Antibody replacements against an Imm8 family immunity protein

An aspartate stood out on one strand of the target, its carboxylate within reach of hydrogen bonds from a serine-bearing antibody loop. Around it lay more acidic residues and a partly hydrophobic stretch of sheet. The target was an Imm8 family immunity protein from Bacillaceae, possibly a single domain of it, and the binder was an antibody Fv. All structures and changes in binding described here were predicted, not measured.

Target sequence: MSLEIKDYDASGFLEIEELHNLKYEGDIEFHFYLTLTIGNKGTDSGDLFSILVMTPMANQDYSINKHEKHYLIKYGDNWETIYNSLSEIVKSCSADSWAESVRKLSKHFRWEYEGIR

Starting antibody: VH: EVQLQESGPSLVKPSQTLSLTCSVTGDSITRSWYSWIRKFPGNKLEYMGYISKSGAQFYHPSLKSRISITRDTSKNQYYLQLNSVTTEDTATYYCARRNGYYWGQGTSVTVSS VL: DIVLTQSPATLSVTPGDSVSLSCRASQSSILFLHWYQQKSHESPRLLIKYANKLLSGIPSRFSGSGSGTDFTLSINSVETEDFGMYFCQQQEFWKYTFGGGTKLEIK

Numbering runs sequentially along each chain. Antibody residues are marked VH or VL, and all others belong to the target. Each mutant was built on the running best and compared with it.

The first replacement was VH arginine 98 to glycine, in CDR-H3. The arginine formed a salt bridge with Asp9, hydrogen-bonded to the backbone of Ala10, Phe13 and Leu14, and lay against Glu15 and Ile16. By the model, the mutant was less likely to bind. It could not be placed reliably on the target, probably because glycine supplies neither the charge nor the side-chain donors.

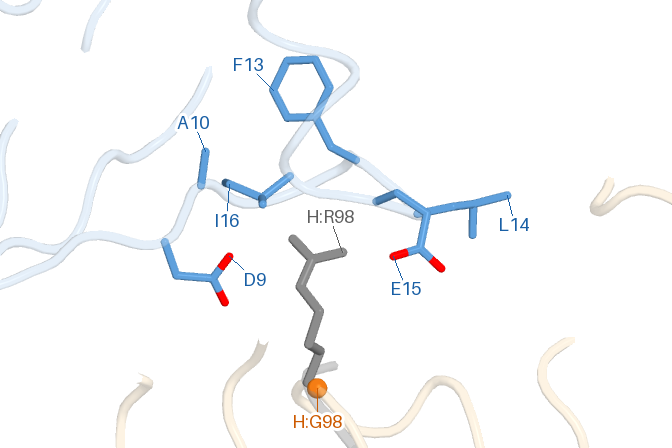
VH arginine 98 to glycine, overlaid on the earlier pose near Asp9, Ala10, Phe13 and Leu14, with the old side chain gray, the new residue orange and target residues blue. The close-ups each come from a single predicted structure, whose polar contacts are dashed; the discussion ignores those that don't recur across predictions.

VH tyrosine 102 to valine changed a CDR-H3 residue that only grazed Glu15. This mutant was less likely to bind, by the model. Valine made no lasting contact, the antibody shifted, and VH Ser52 lost its hydrogen bond to Asp7. The tyrosine may have supported the loop's shape.

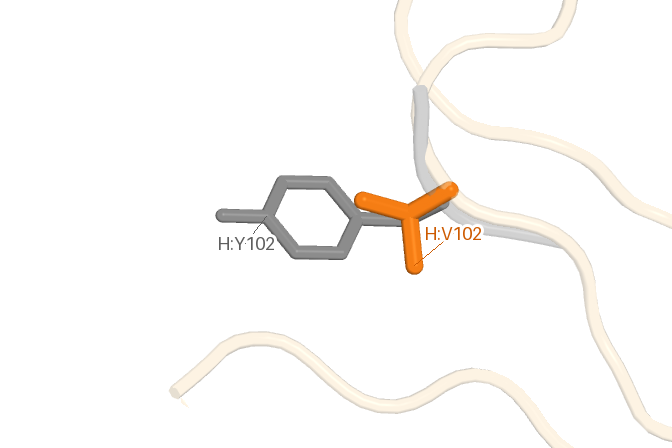
VH tyrosine 102 to valine, with the earlier antibody overlaid on the new pose and no target residue near enough to draw.

In CDR-L3, VL tryptophan 94 to phenylalanine replaced a ring resting on Glu112. The model made this mutant more likely to bind, and it became the running best. Phenylalanine kept Glu112 and added Thr35, Leu48, Phe49, Ser50 and Trp111. The smaller ring apparently settled into a partly hydrophobic patch that suited the bulky indole less well.

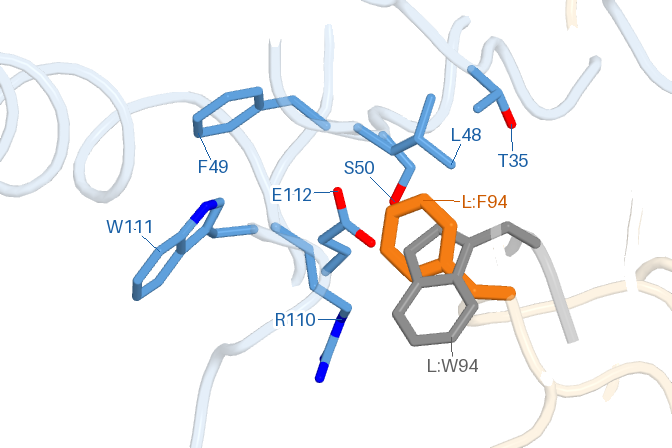
VL tryptophan 94 to phenylalanine, with Thr35, Leu48, Phe49, Ser50, Trp111 and Glu112.

VH arginine 98 to glycine was then tried on this background, where the arginine still held Asp9 and the neighboring loop backbone. Binding was predicted to be far less likely. Glycine merely brushed Leu14, and the pose moved, drawing VH Trp33 away from Asp7 and Tyr8. The arginine seemed to fix the antibody's orientation.

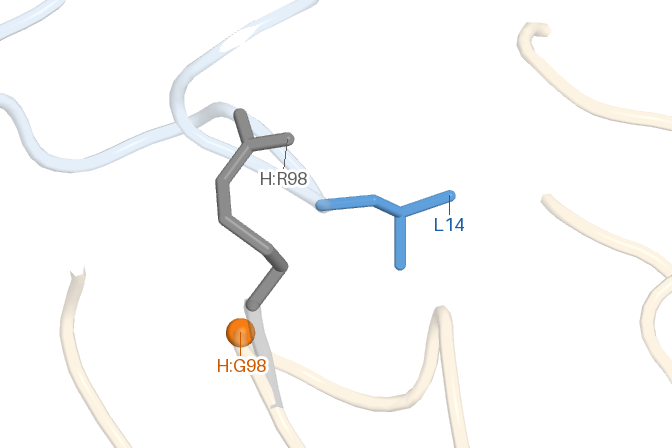
VH arginine 98 to glycine near Leu14, with the earlier antibody overlaid on the new pose.

VH serine 52 to threonine altered a CDR-H2 residue hydrogen-bonded to Asp7. The mutant was more likely to bind, by the model, and was carried forward. Threonine preserved that bond, while VH Trp33 switched its own hydrogen bond from the Tyr8 backbone to Asp7. The added methyl group may have steadied the arrangement around the carboxylate.

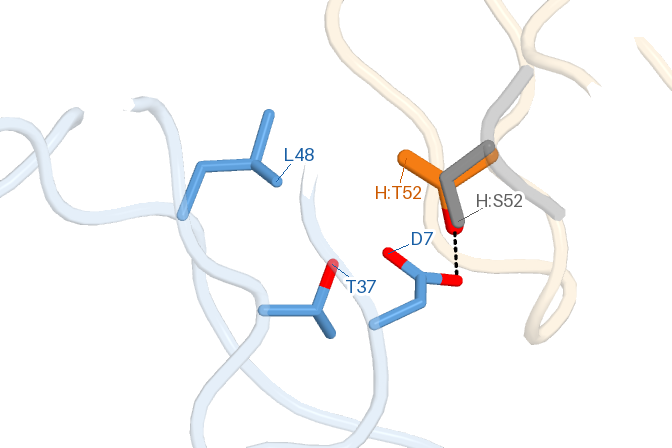
VH serine 52 to threonine, with Asp7, Thr37 and Leu48.

Nearby, VH serine 54 to glycine changed a residue that touched Asp7 and hydrogen-bonded to it through both backbone and side chain. The model judged binding less likely. Only the backbone bond survived, suggesting that the hydroxyl contributed in its own right.

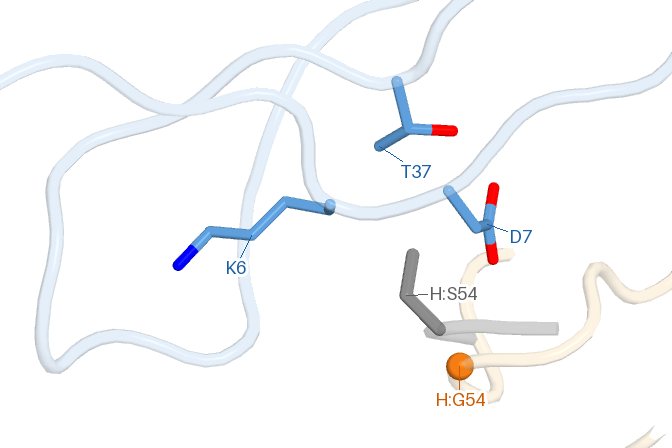
VH serine 54 to glycine, with Lys6, Asp7 and Thr37.

VH serine 54 to lysine exchanged the same Asp7-bound hydroxyl for a positive charge. This mutant, too, was less likely to bind in the model. Lysine lay against Lys6 and Asp7 and kept the backbone bond, but formed no salt bridge. An opposite charge apparently could not substitute for a short, well-placed donor.

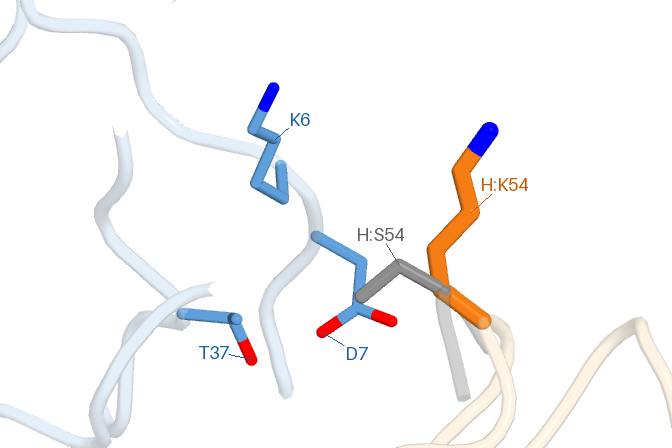
VH serine 54 to lysine, with Lys6, Asp7 and Thr37.

In CDR-L1, VL phenylalanine 32 to proline replaced a ring in contact with the target's His31, Phe32, Tyr33 and Leu52. By the model, the mutant was about as likely to bind, and it was not kept. Proline retained His31 and Tyr33, while VL Ile30 gained a backbone hydrogen bond to His31 and contact with Ala58, perhaps offsetting the losses.

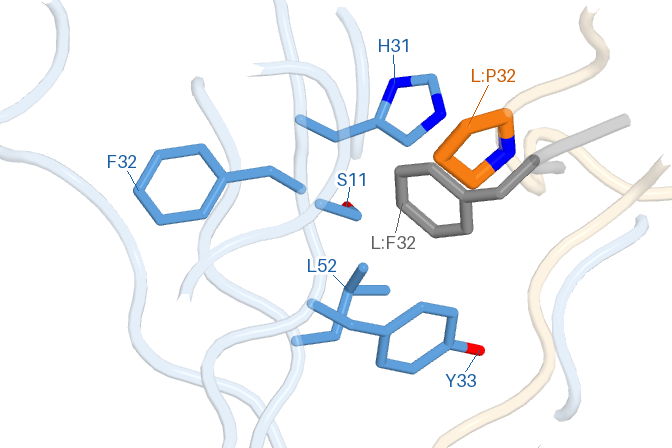
VL phenylalanine 32 to proline, with the target's His31, Phe32, Tyr33 and Leu52.

VL phenylalanine 94 to tryptophan restored the original residue where phenylalanine spanned Thr35, Leu48 to Ser50 and Arg110 to Glu112. The reversal was predicted to make binding less likely. Tryptophan reached only Arg110, Trp111 and Glu112, again suggesting that the strand residues accommodated the smaller ring better.

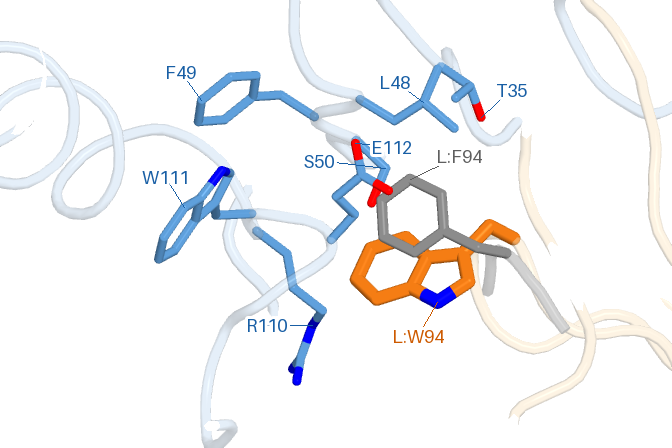
VL phenylalanine 94 to tryptophan, with Thr35, Leu48 to Ser50 and Arg110 to Glu112.

VH arginine 98 to methionine put a long, neutral chain where the arginine engaged Asp9, Glu15 and the loop backbone. The model found the mutant less likely to bind. Methionine only skimmed Phe13, and although VL His34 and VL Leu46 gained contact with that ring, length without charge or donors seemed insufficient.

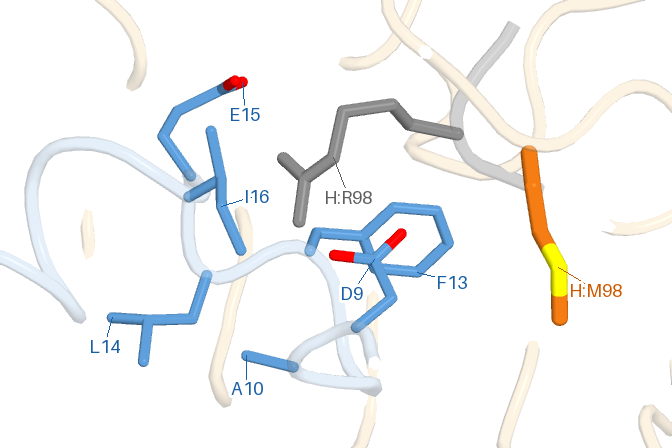
VH arginine 98 to methionine, with Asp9, Ala10, Phe13, Leu14 and Glu15.

VL phenylalanine 94 to lysine exchanged the ring lying between Leu48 and Trp111 for a flexible, charged chain. By the model, this mutant was far less likely to bind. No dependable pose emerged. Despite the nearby Glu112, the patch probably tolerated a buried charge poorly.

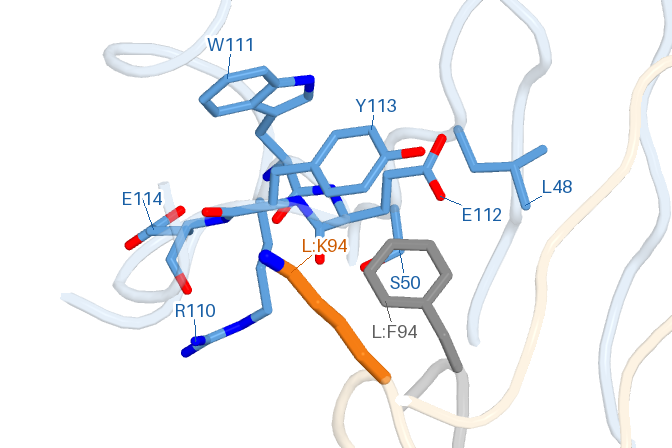
VL phenylalanine 94 to lysine, overlaid on the earlier pose near Leu48, Ser50, Arg110, Trp111 and Glu112.

VH serine 54 to glutamine offered Asp7 a longer polar group in place of its hydroxyl partner. Binding became less likely, according to the model. Glutamine touched Asp7 and kept the backbone bond but, like glycine and lysine, made no side-chain bond. Its amide probably extended too far.

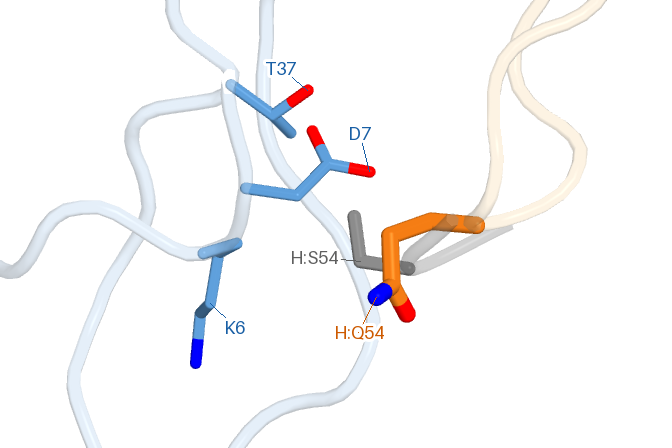
VH serine 54 to glutamine, with Lys6, Asp7 and Thr37.

VH arginine 98 to histidine set an imidazole where the arginine bridged Asp9 and the loop backbone. The mutant was less likely to bind, by the model. Histidine scarcely reached Asp9 and made none of the backbone bonds. Shorter and mostly uncharged, it seemed no better able to reproduce the network than glycine or methionine.

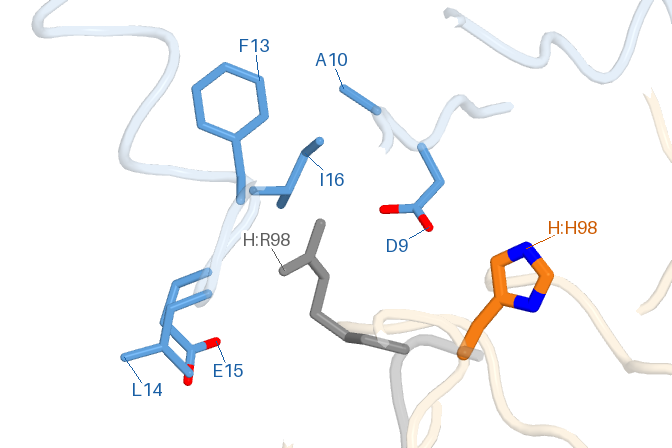
VH arginine 98 to histidine, with Asp9, Ala10, Phe13, Leu14 and Glu15.

VL tyrosine 96 to aspartate changed a CDR-L3 residue that made only glancing contact with Thr35. The model rated the mutant far less likely to bind. Aspartate found no stable partner, VH Trp33 lost its bond to Asp7, and VH Arg98 lost those to Ala10 and Phe13. The tyrosine may have braced neighboring loops, and a negative charge may also have suited this acidic surface poorly.

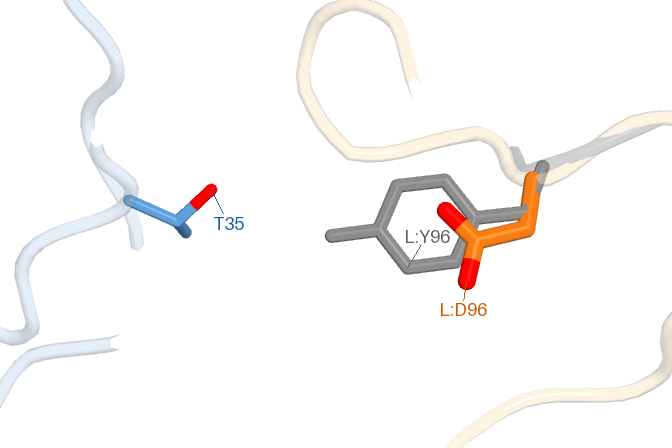
VL tyrosine 96 to aspartate, with Thr35.

In CDR-L2, VL tyrosine 50 to threonine replaced a residue that lay on Gly12 and hydrogen-bonded to the His31 backbone. This mutant was more likely to bind, by the model, and became the running best. Threonine hardly touched Gly12, but VL Phe32 now packed there, giving up Leu52, and VL Leu31 traded Tyr62 for Tyr33. Removing the large ring plausibly gave CDR-L1 room to settle.

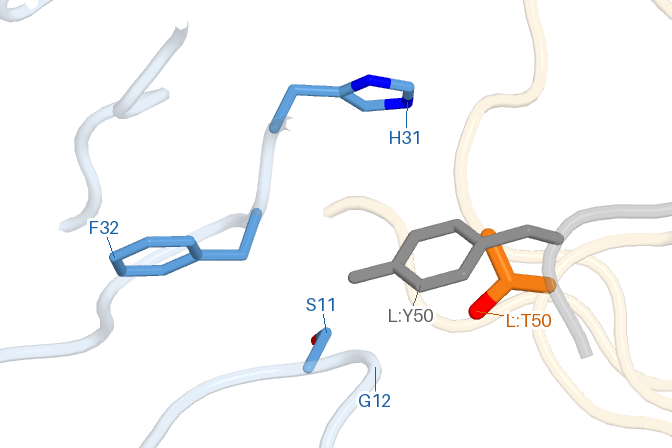
VL tyrosine 50 to threonine, with the target's Ser11, Gly12, His31 and Phe32.

VL glutamate 92 to aspartate shortened a CDR-L3 side chain that touched and hydrogen-bonded to Tyr33. The predicted likelihood of binding stayed about the same, and glutamate was retained. Aspartate kept the contact without the hydrogen bond, which therefore seemed to contribute little.

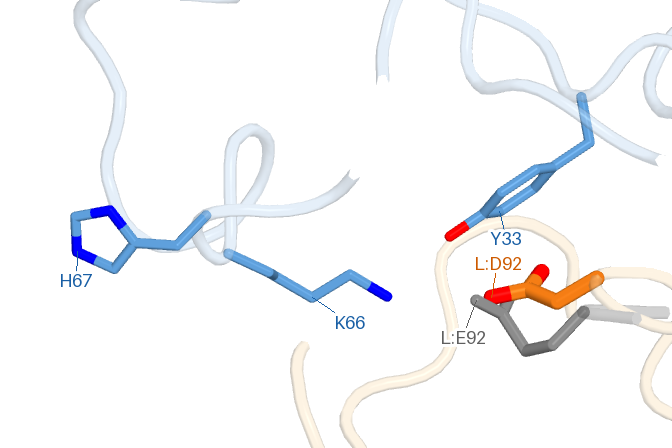
VL glutamate 92 to aspartate, with Tyr33, Lys66 and His67.

VH arginine 97 to glycine changed a CDR-H3 residue salt-bridged to Glu15. The mutant was about equally likely to bind, by the model, and the running best stood. Glycine made no persistent contact, and VH Arg98 lost its bonds to Phe13 and Leu14. However, VH Arg98 packed against Asp9 and VL Lys49 gained a salt bridge with Glu18, possibly compensating.

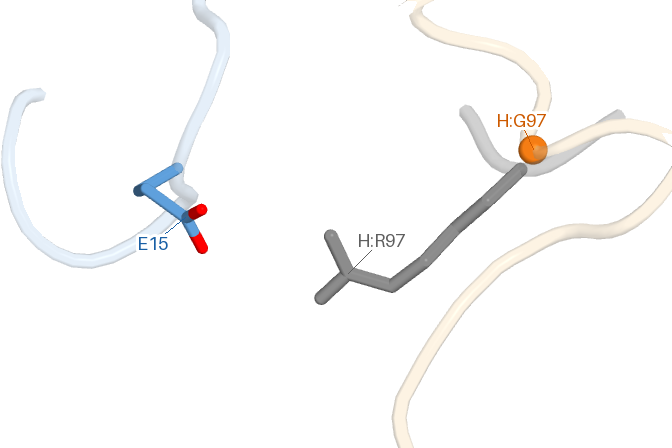
VH arginine 97 to glycine, with Glu15.

The overall best design combined VL tryptophan 94 to phenylalanine, VH serine 52 to threonine and VL tyrosine 50 to threonine. By the model, it was far more likely to bind than the starting antibody, and its interface was predicted with confidence.

Final antibody: VH: EVQLQESGPSLVKPSQTLSLTCSVTGDSITRSWYSWIRKFPGNKLEYMGYITKSGAQFYHPSLKSRISITRDTSKNQYYLQLNSVTTEDTATYYCARRNGYYWGQGTSVTVSS VL: DIVLTQSPATLSVTPGDSVSLSCRASQSSILFLHWYQQKSHESPRLLIKTANKLLSGIPSRFSGSGSGTDFTLSINSVETEDFGMYFCQQQEFFKYTFGGGTKLEIK

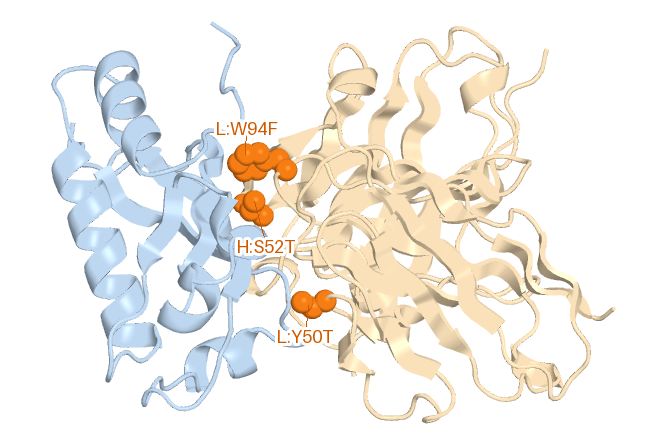
The final complex, with the target pale blue, the antibody pale orange and the side chains that differ from the start as orange spheres.

The predictions favored a binder with three main points of attachment. Asp9 and the adjoining loop backbone called for the reach, charge and donors of arginine at VH 98. Asp7 was best served by short hydroxyl side chains, threonine at VH 52 and serine at VH 54, alongside VH Trp33. The patch around Leu48, Phe49 and Trp111 preferred phenylalanine at VL 94. Beside Gly12, the smaller threonine was favored at VL 50, while VH 97, VL 32 and VL 92 tolerated the replacements tried.

The predictions argued against replacing VH Arg98, removing or lengthening the side chain at VH 54, and putting a larger ring or a positive charge at VL 94. They also favored keeping VL Tyr96 and VH Tyr102, whose light initial contacts with the target understated their apparent role in holding the interface together.